The target is thymidylate kinase from Vibrio, with the sequence: MFIVIEGVDGAGKSEQISRVCSYFASLGFDVEITREPGGTPAAEAIRSVLLDDSFEEVIHSETEMLLFLASRNQHYKNKIKENLQKGKFVVCDRFEPSTYVYQCMNDNSLFSSYNALKKAIGFKCEPDLTFVLDIPYETYEERMISRGKRNRLDPNGKEDFDKIRNRYKEYCWLNPHAICIDGVGTMDEVFERIKNHLDNESRL

The starting binder is a nanobody (VHH), with the sequence: QLQLVESGGGLVQAGGSMRLSCAASRNIRRYLMGWHRQAPGKQRELVAKILFTATAYADSVKGRFTISRDNTKNTVYLQMNSLKVEDTAVYYCAARRLSDTVTYWGQGTQVTVSS

Predicted structure:
């Protein structure tokens, strides 16, 4: 079973991934934890290009989208698919919703191009469930105060944050396998919301 | 109440193959489904289990046995290959709803592996 955890940095993805892993492990199953971009040696090399702030040039959104798709194709075929075929749970930190949100924010035609390229290369991967952790700006700001680091994908102020948040909510509306989870509260309270969907989800 | 009916047991030669079936009276999509076995004079032990698409096996059967499910038929299977005399037991189907603590058991089916 392939599960994706999504959301902004500070939404609690790492904490929820750990709890989801422990839940299935307590039931006696093997769980593979992974992330995007990355997860395999070649996919990690592509990640290094995508996250490098030192380039003296503009990196175009379509270039980013192509590199994310390339990383994702390697990661799926060499890690995710193999672990699913071994009968494991696979829990992935970010996947296609991140590309919809961050690379394709202002250009829905770019996401249509992404989907056409997937079909052209025969990339056939759909997660069984996607949990999008949703938090308001105030919760994001409180959780991010202690980090001290920013990357080029981090929102710049409340207005930019709200665009990202609304794009994630739109993804959940358009995609019935994606579940928007209230990420406000303790990590245990947020996990109980996820666990309720795992225990009761009819589409599984 | 969930009812479980095992079938497909019998006598088989060592090195042979056999497939067990477990028919459920209700939809099993949300159930942790398993096969257990009890040899004469031994305690019942887990053989294999399945939850959604994820599987787990006892070390003694890894690579020889395969658990699968067909949710459209409400049926769980145990494909047993390279059978050993030590695999001789009564095989039981078990089900527990993921949101519940109650385990349902079938009546069992005898598997006898002769040398």
């Amino acid at each position: 079973m392939f599960i994706v955890i999504e959301g902004v940095d500070g939404a609690g993805k790492s904490e929820q991934i750990s709890r989801v892993c422990s839940y299935f492990a307590s039931l006696g199953f093997d769980v593979e934890i992974t992330r995007e971009p990355g997860g395999t040696p070649a996919a990690e090399a592509i990640r290094s290009v995508l996250l490098d702030d030192s380039f003296e040039e503009v990196i175009h959104s379509e270039t980013e989208m192509l590199l994310f798709l390339a990383s994702r194709n390697q990661h799926y075929k060499n890690k995710i698919k193999e672990n699913l075929q071994k009968g494991k749970f696979v829990v992935c930190d970010r996947f296609e919703p991140s590309t919809y949100v961050y690379q394709c924010m202002n250009d829905n035609s770019l996401f249509s191009s992404y989907n056409a390229l997937k079909k052209a290369i025969g990339f056939k991967c759909e997660p069984d469930l996607t949990f999008v952790l949703d938090i308001p700006y105030e919760t994001y700001e409180e959780r991010m105060i202690s980090r001290g680091k920013r990357n080029r994908l981090d929102p710049n102020g409340k207005e930019d944050f709200d665009k990202i948040r609304n794009r994630y909510k739109e993804y959940c509306w358009l995609n019935p396998h994606a579940i928007c989870i209230d990420g406000v509260g303790t990590m245990d309270e947020v996990f109980e919301r996820i666990k309720n969907h795992l225990d009761n989800e009819s589409r599984l | 109440q969930l009812q479980l009916v095992e079938s497909g047991g019998g006598l088989v030669q060592a090195g042979g193959s056999m497939r067990l079936s477990c028919a459920a009276s209700r939809n099993i999509r949300r159930y942790l489904m398993g096969w257990h076995r009890q040899a004469p004079g031994k305690q019942r032990e887990l053989v294999a289990k399945i939850l959604f698409t994820a599987t787990a096996y006892a070390d003694s059967v890894k690579g020889r046995f395969t658990i699968s499910r067909d949710n459209t038929k409400n049926t769980v299977y145990l494909q047993m290959n390279s059978l050993k005399v030590e695999d001789t037991a009564v095989y039981y189907c078990a089900a527990r709803r993921l949101s519940d603590t109650v385990t349902y058991w079938g009546q069992g089916t005898q598997v006898t592996v002769s040398s």

The site centres on the target's Phe24, Phe29 and Phe89, aromatic residues from a helix, a loop and a strand respectively. Around them lie Met1, Tyr23, Leu27, Gly28 and Gly87, together with the end of the last helix and the tail that follows it, from Glu201 to Leu204. The starting nanobody meets the aromatic patch mainly through CDR2, while CDR1 reaches toward the tail. Residues are numbered sequentially along each chain, without an antibody numbering scheme. All structures and outcomes described here are model predictions, and none is an experimental measurement. Each variant is made from the running best, initially the starting design, and is compared with it.

Upon substitution of arginine 30 to leucine in CDR1, the complex is predicted to form about as readily as before. The arginine lies against the target's Asp199, Asn200 and Glu201 and hydrogen-bonds to the backbone of Asn200. Leucine keeps contact with Asn200 and Glu201 but cannot make that bond, which suggests that the bond contributes little. The substitution is not kept.

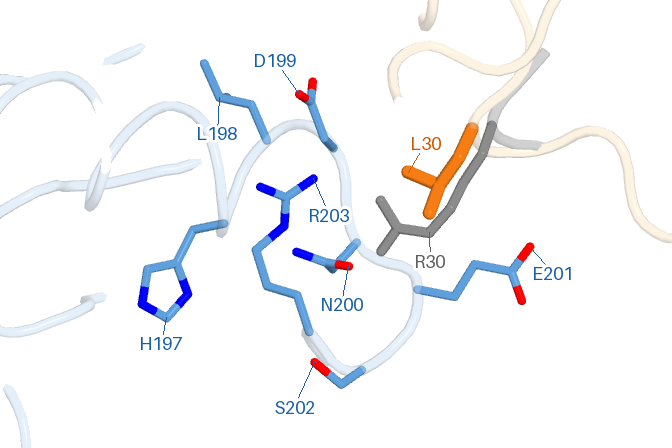
Arginine 30 to leucine, with the old side chain in gray, the new one in orange and target residues His197 to Arg203 in blue. Only one of the repeated predictions is pictured each time, with dashes for its possible hydrogen bonds; the discussion ignores those that don't recur across predictions.

The variant alanine 56 to tyrosine, in CDR2, shows a loss in computed affinity. Alanine sits against the target's Phe29, whereas the much larger tyrosine only grazes Gly28 and Phe29. A methyl group appears to fit here in a way that an aromatic ring cannot reproduce, and alanine stays.

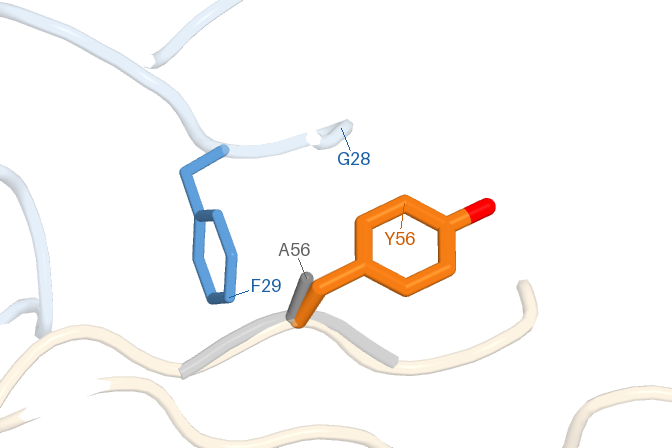
Alanine 56 to tyrosine, beside the target's Gly28 and Phe29.

The leucine 51 to glutamate variant is expected to bind far less avidly than the running best. This CDR2 leucine rests on the target's Phe24, Phe29 and Phe89, and with glutamate in its place the model finds no reliable arrangement of the complex. The probable cause is the cost of burying a carboxylate among nonpolar rings that offer it no charged partner. Leucine is retained.

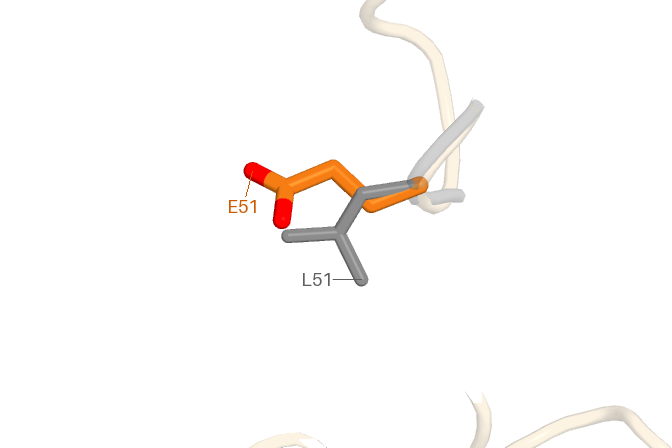
Leucine 51 to glutamate, with the old binder laid onto the new pose and no target residue near enough to be drawn.

Under the substitution threonine 55 to valine, also in CDR2, the modelled affinity hardly moves. Both residues make the same hydrogen bond from their own backbone to that of the target's Gly87, an interaction that does not need the threonine hydroxyl. The running best is unchanged.

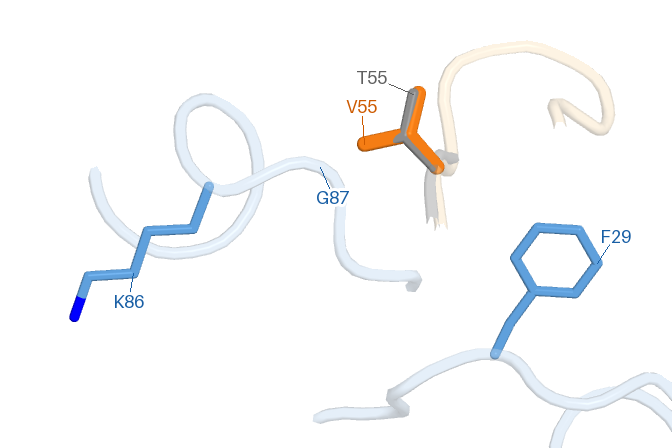
Threonine 55 to valine, with the target's Phe29, Lys86 and Gly87.

What arginine 29 to phenylalanine produces in CDR1 is essentially unaltered predicted binding. The arginine only brushes the target's Ser202 and Leu204, while the phenylalanine settles against Leu204. This closer nonpolar contact with the end of the tail brings no evident benefit, and it is not carried forward.

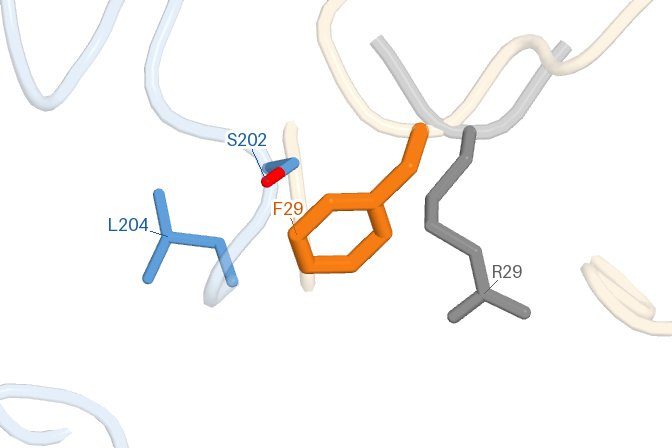
Arginine 29 to phenylalanine, near the target's Ser202 and Leu204.

By the model's reckoning, the arginine 29 to lysine variant is about as good a binder as the running best. Lysine preserves the positive charge and a faint contact with the target's Leu204, but no longer reaches Ser202. In this background the position seems peripheral, and the starting design remains the running best.

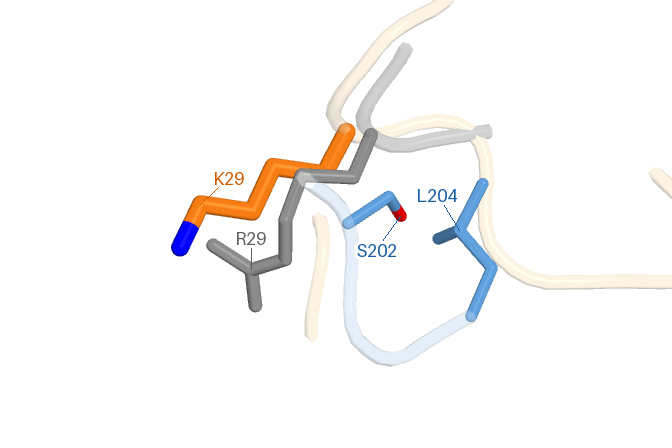
Arginine 29 to lysine, near the target's Ser202 and Leu204.

Upon substitution of leucine 32 to isoleucine in CDR1, the complex is predicted to form more readily. Leucine contacts the target's Phe29, and isoleucine contacts both Phe29 and Leu27. The two side chains are isomers, so the gain plausibly reflects shape, with a branch nearer the backbone covering more of this nonpolar surface. The binder's Arg97 also gains a hydrogen bond to the target's Asn200, and the two effects cannot be separated. Ile32 is carried forward.

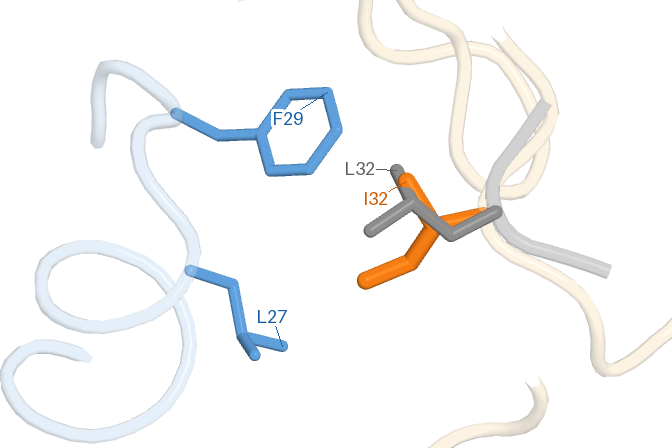
Leucine 32 to isoleucine, with the target's Leu27 and Phe29.

The variant serine 99 to glycine, in CDR3, shows a gain in computed affinity. Serine hydrogen-bonds to the target's Tyr23, Lys195 and Asp199, whereas glycine merely skims Tyr23 and Asp199, so the contacts do not explain the result. Glycine may permit a more favorable loop conformation, or the serine's bonds may not repay the cost of displacing water from these polar groups. Gly99 joins Ile32 in the running best.

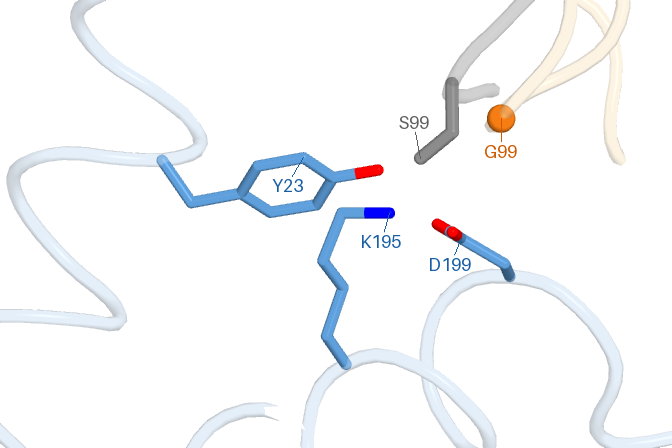
Serine 99 to glycine, with the target's Tyr23, Lys195 and Asp199.

The glycine 99 to histidine variant is expected to bind less avidly than the running best. In place of glycine's light contacts, histidine presses on the target's Lys195 and Asp199 and hydrogen-bonds to the latter, while the bond from the binder's Arg97 to the target's Asn200 disappears. Serine and histidine both engage the target more than glycine does and both rank below it, which suggests that small size or backbone freedom matters most here. Glycine stays.

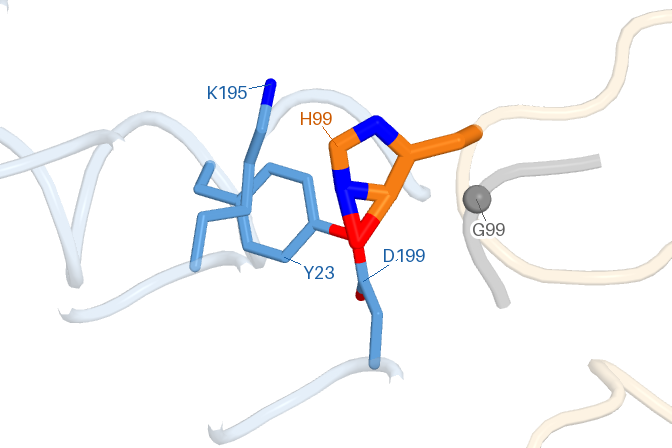
Glycine 99 to histidine, with the target's Tyr23, Lys195 and Asp199.

Under threonine 55 to valine, now made alongside Ile32 and Gly99, the modelled affinity again stays about level. The main-chain hydrogen bond to the target's Gly87 persists, and the changes in the other loops have apparently given the hydroxyl no new role. Threonine is retained.

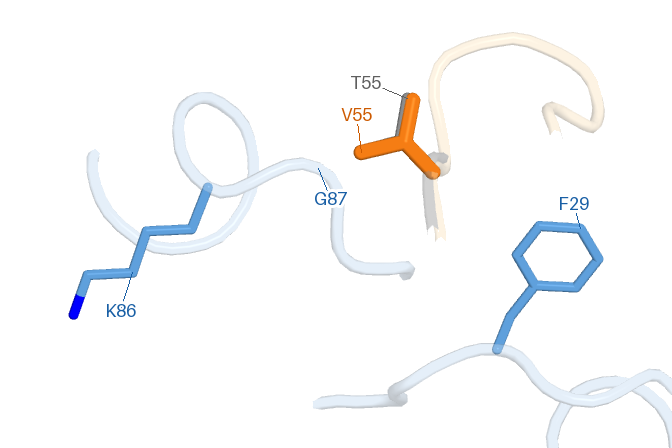
Threonine 55 to valine, shown again with the target's Phe29, Lys86 and Gly87.

What arginine 96 to isoleucine produces in CDR3 is little change in predicted binding. The arginine makes only glancing contact with the target's Leu27, and isoleucine has no consistent contact with the target at all. The binder's Arg29 also ceases to rest on the target's Leu204, at no apparent cost. Position 96 seems to lie at the margin of the interface, and the substitution is set aside.

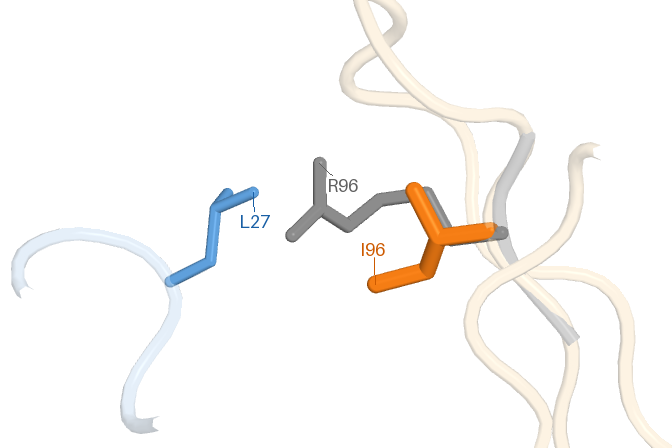
Arginine 96 to isoleucine, near the target's Leu27.

By the model's reckoning, the phenylalanine 52 to tryptophan variant is a stronger binder than the running best. This CDR2 phenylalanine contacts the target's Met1, Phe89 and Leu204, and tryptophan keeps these while extending to Phe24 and Glu201. The larger indole probably fills the space between the aromatic patch and the tail more completely. Elsewhere, the binder's Arg30 gains contact with the target's Ser202 and loses a hydrogen bond to the Glu201 backbone. The bond from the binder's Arg97 to the target's Asn200 is also lost, so it seems dispensable. Trp52 is carried forward.

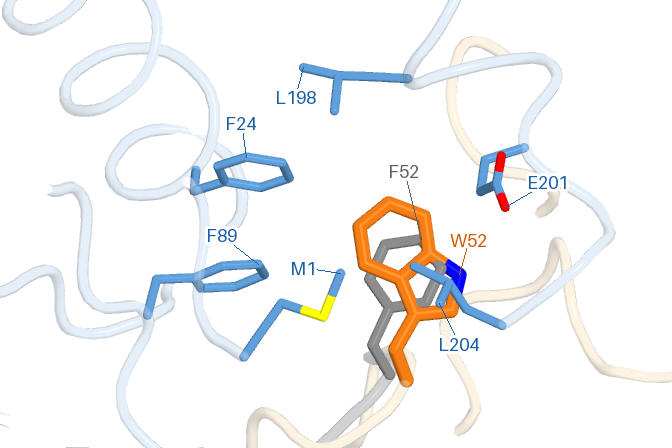
Phenylalanine 52 to tryptophan, among the target's Met1, Phe24, Phe89, Leu198, Glu201 and Leu204.

Upon substitution of leucine 51 to tryptophan, the complex is predicted to form far less readily. Leucine's fit against the target's Phe24, Phe29 and Phe89 gives way to a pose too uncertain to interpret. Tryptophan is largely nonpolar, so its bulk is the likelier problem. Together with the glutamate variant, this suggests that the position requires both hydrophobicity and moderate size, and leucine stays.

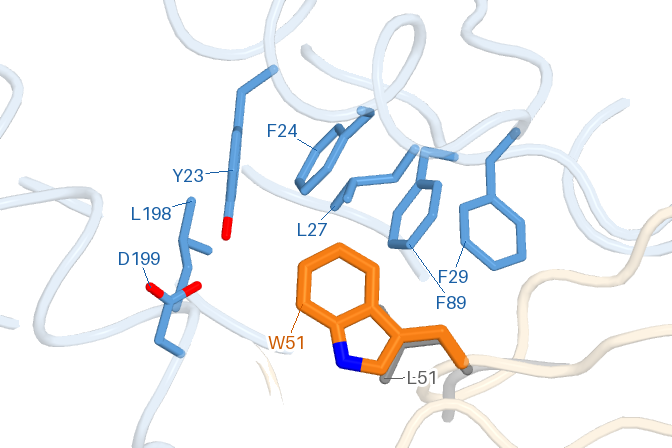
Leucine 51 to tryptophan, with the target's Tyr23, Phe24, Leu27, Phe29, Phe89, Leu198 and Asp199.

The variant arginine 29 to leucine shows a loss in computed affinity. In the running best, this arginine now lies against the target's Ser202 and Leu204, whereas leucine touches Ser202, Arg203 and Leu204 only lightly. The binder's Arg30 and Trp52 also lose their contacts with the target's Ser202 and Glu201, respectively. Phenylalanine and lysine are tolerated in the starting design, so either the position matters more once the tail is closely engaged, or leucine in particular suits it poorly. Arginine is retained.

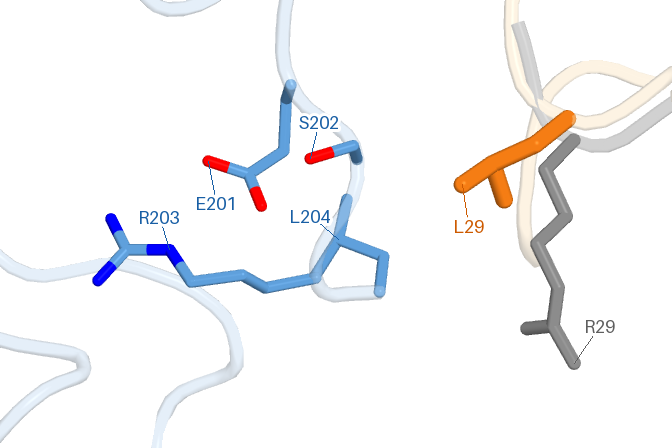
Arginine 29 to leucine, beside target residues Glu201 to Leu204.

The threonine 55 to serine variant is expected to bind about as well as the running best. Serine lacks threonine's methyl group, just as valine lacks its hydroxyl, and the backbone bond to the target's Gly87 survives either change. Neither group appears necessary, and the running best is unchanged.

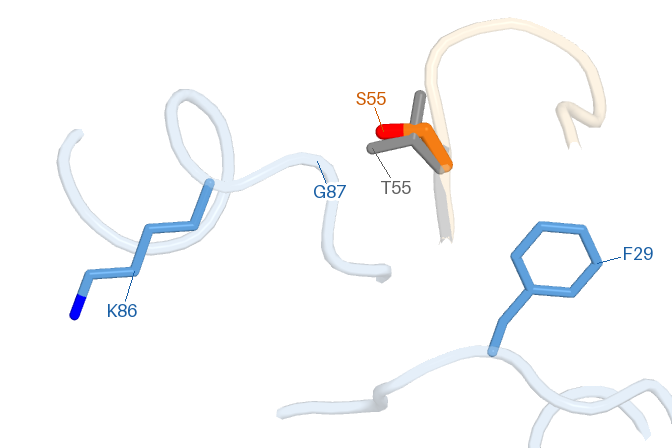
Threonine 55 to serine, with the target's Phe29, Lys86 and Gly87.

The best design in the series combines leucine 32 to isoleucine, phenylalanine 52 to tryptophan and serine 99 to glycine. It is predicted to bind far better than the starting design, and its interface is modelled with confidence. Its sequence is: QLQLVESGGGLVQAGGSMRLSCAASRNIRRYIMGWHRQAPGKQRELVAKILWTATAYADSVKGRFTISRDNTKNTVYLQMNSLKVEDTAVYYCAARRLGDTVTYWGQGTQVTVSS

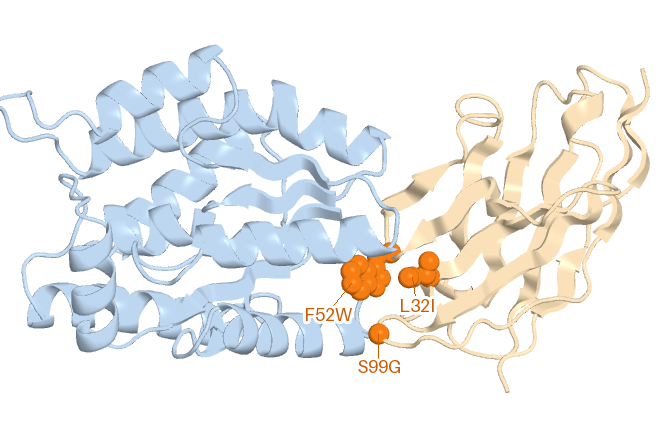
The whole final complex, with the target in pale blue, the binder in pale orange and the side chains that differ from the start as orange spheres.

Against this target, the predictions favor a closely fitted nonpolar surface over Phe24, Phe29 and Phe89. In the binder, that means a medium-sized aliphatic leucine at position 51, a large tryptophan at 52 bridging the patch and the tail, a branched isoleucine at 32 and a small alanine at 56. Ala54 shares the same patch, although no variant tests it. Hydrogen bonds to the target's backbone border this core, running from the binder's Lys49, Thr53, Thr55 and framework Arg69 to Leu27, Met1, Gly87 and Leu204, respectively. Of these positions only 55 is varied, and it accepts threonine, valine or serine.

At the edge of the site, the predictions favor glycine at binder position 99, next to Leu98, which rests on the target's Tyr23 and Asp199. They also favor arginine over leucine at position 29, while positions 30 and 96 each tolerate the one substitution tried. The changes most to be avoided are a negative charge or a bulky ring at position 51, followed by a large ring at 56 and polar side chains at 99, even when these add hydrogen bonds to the target.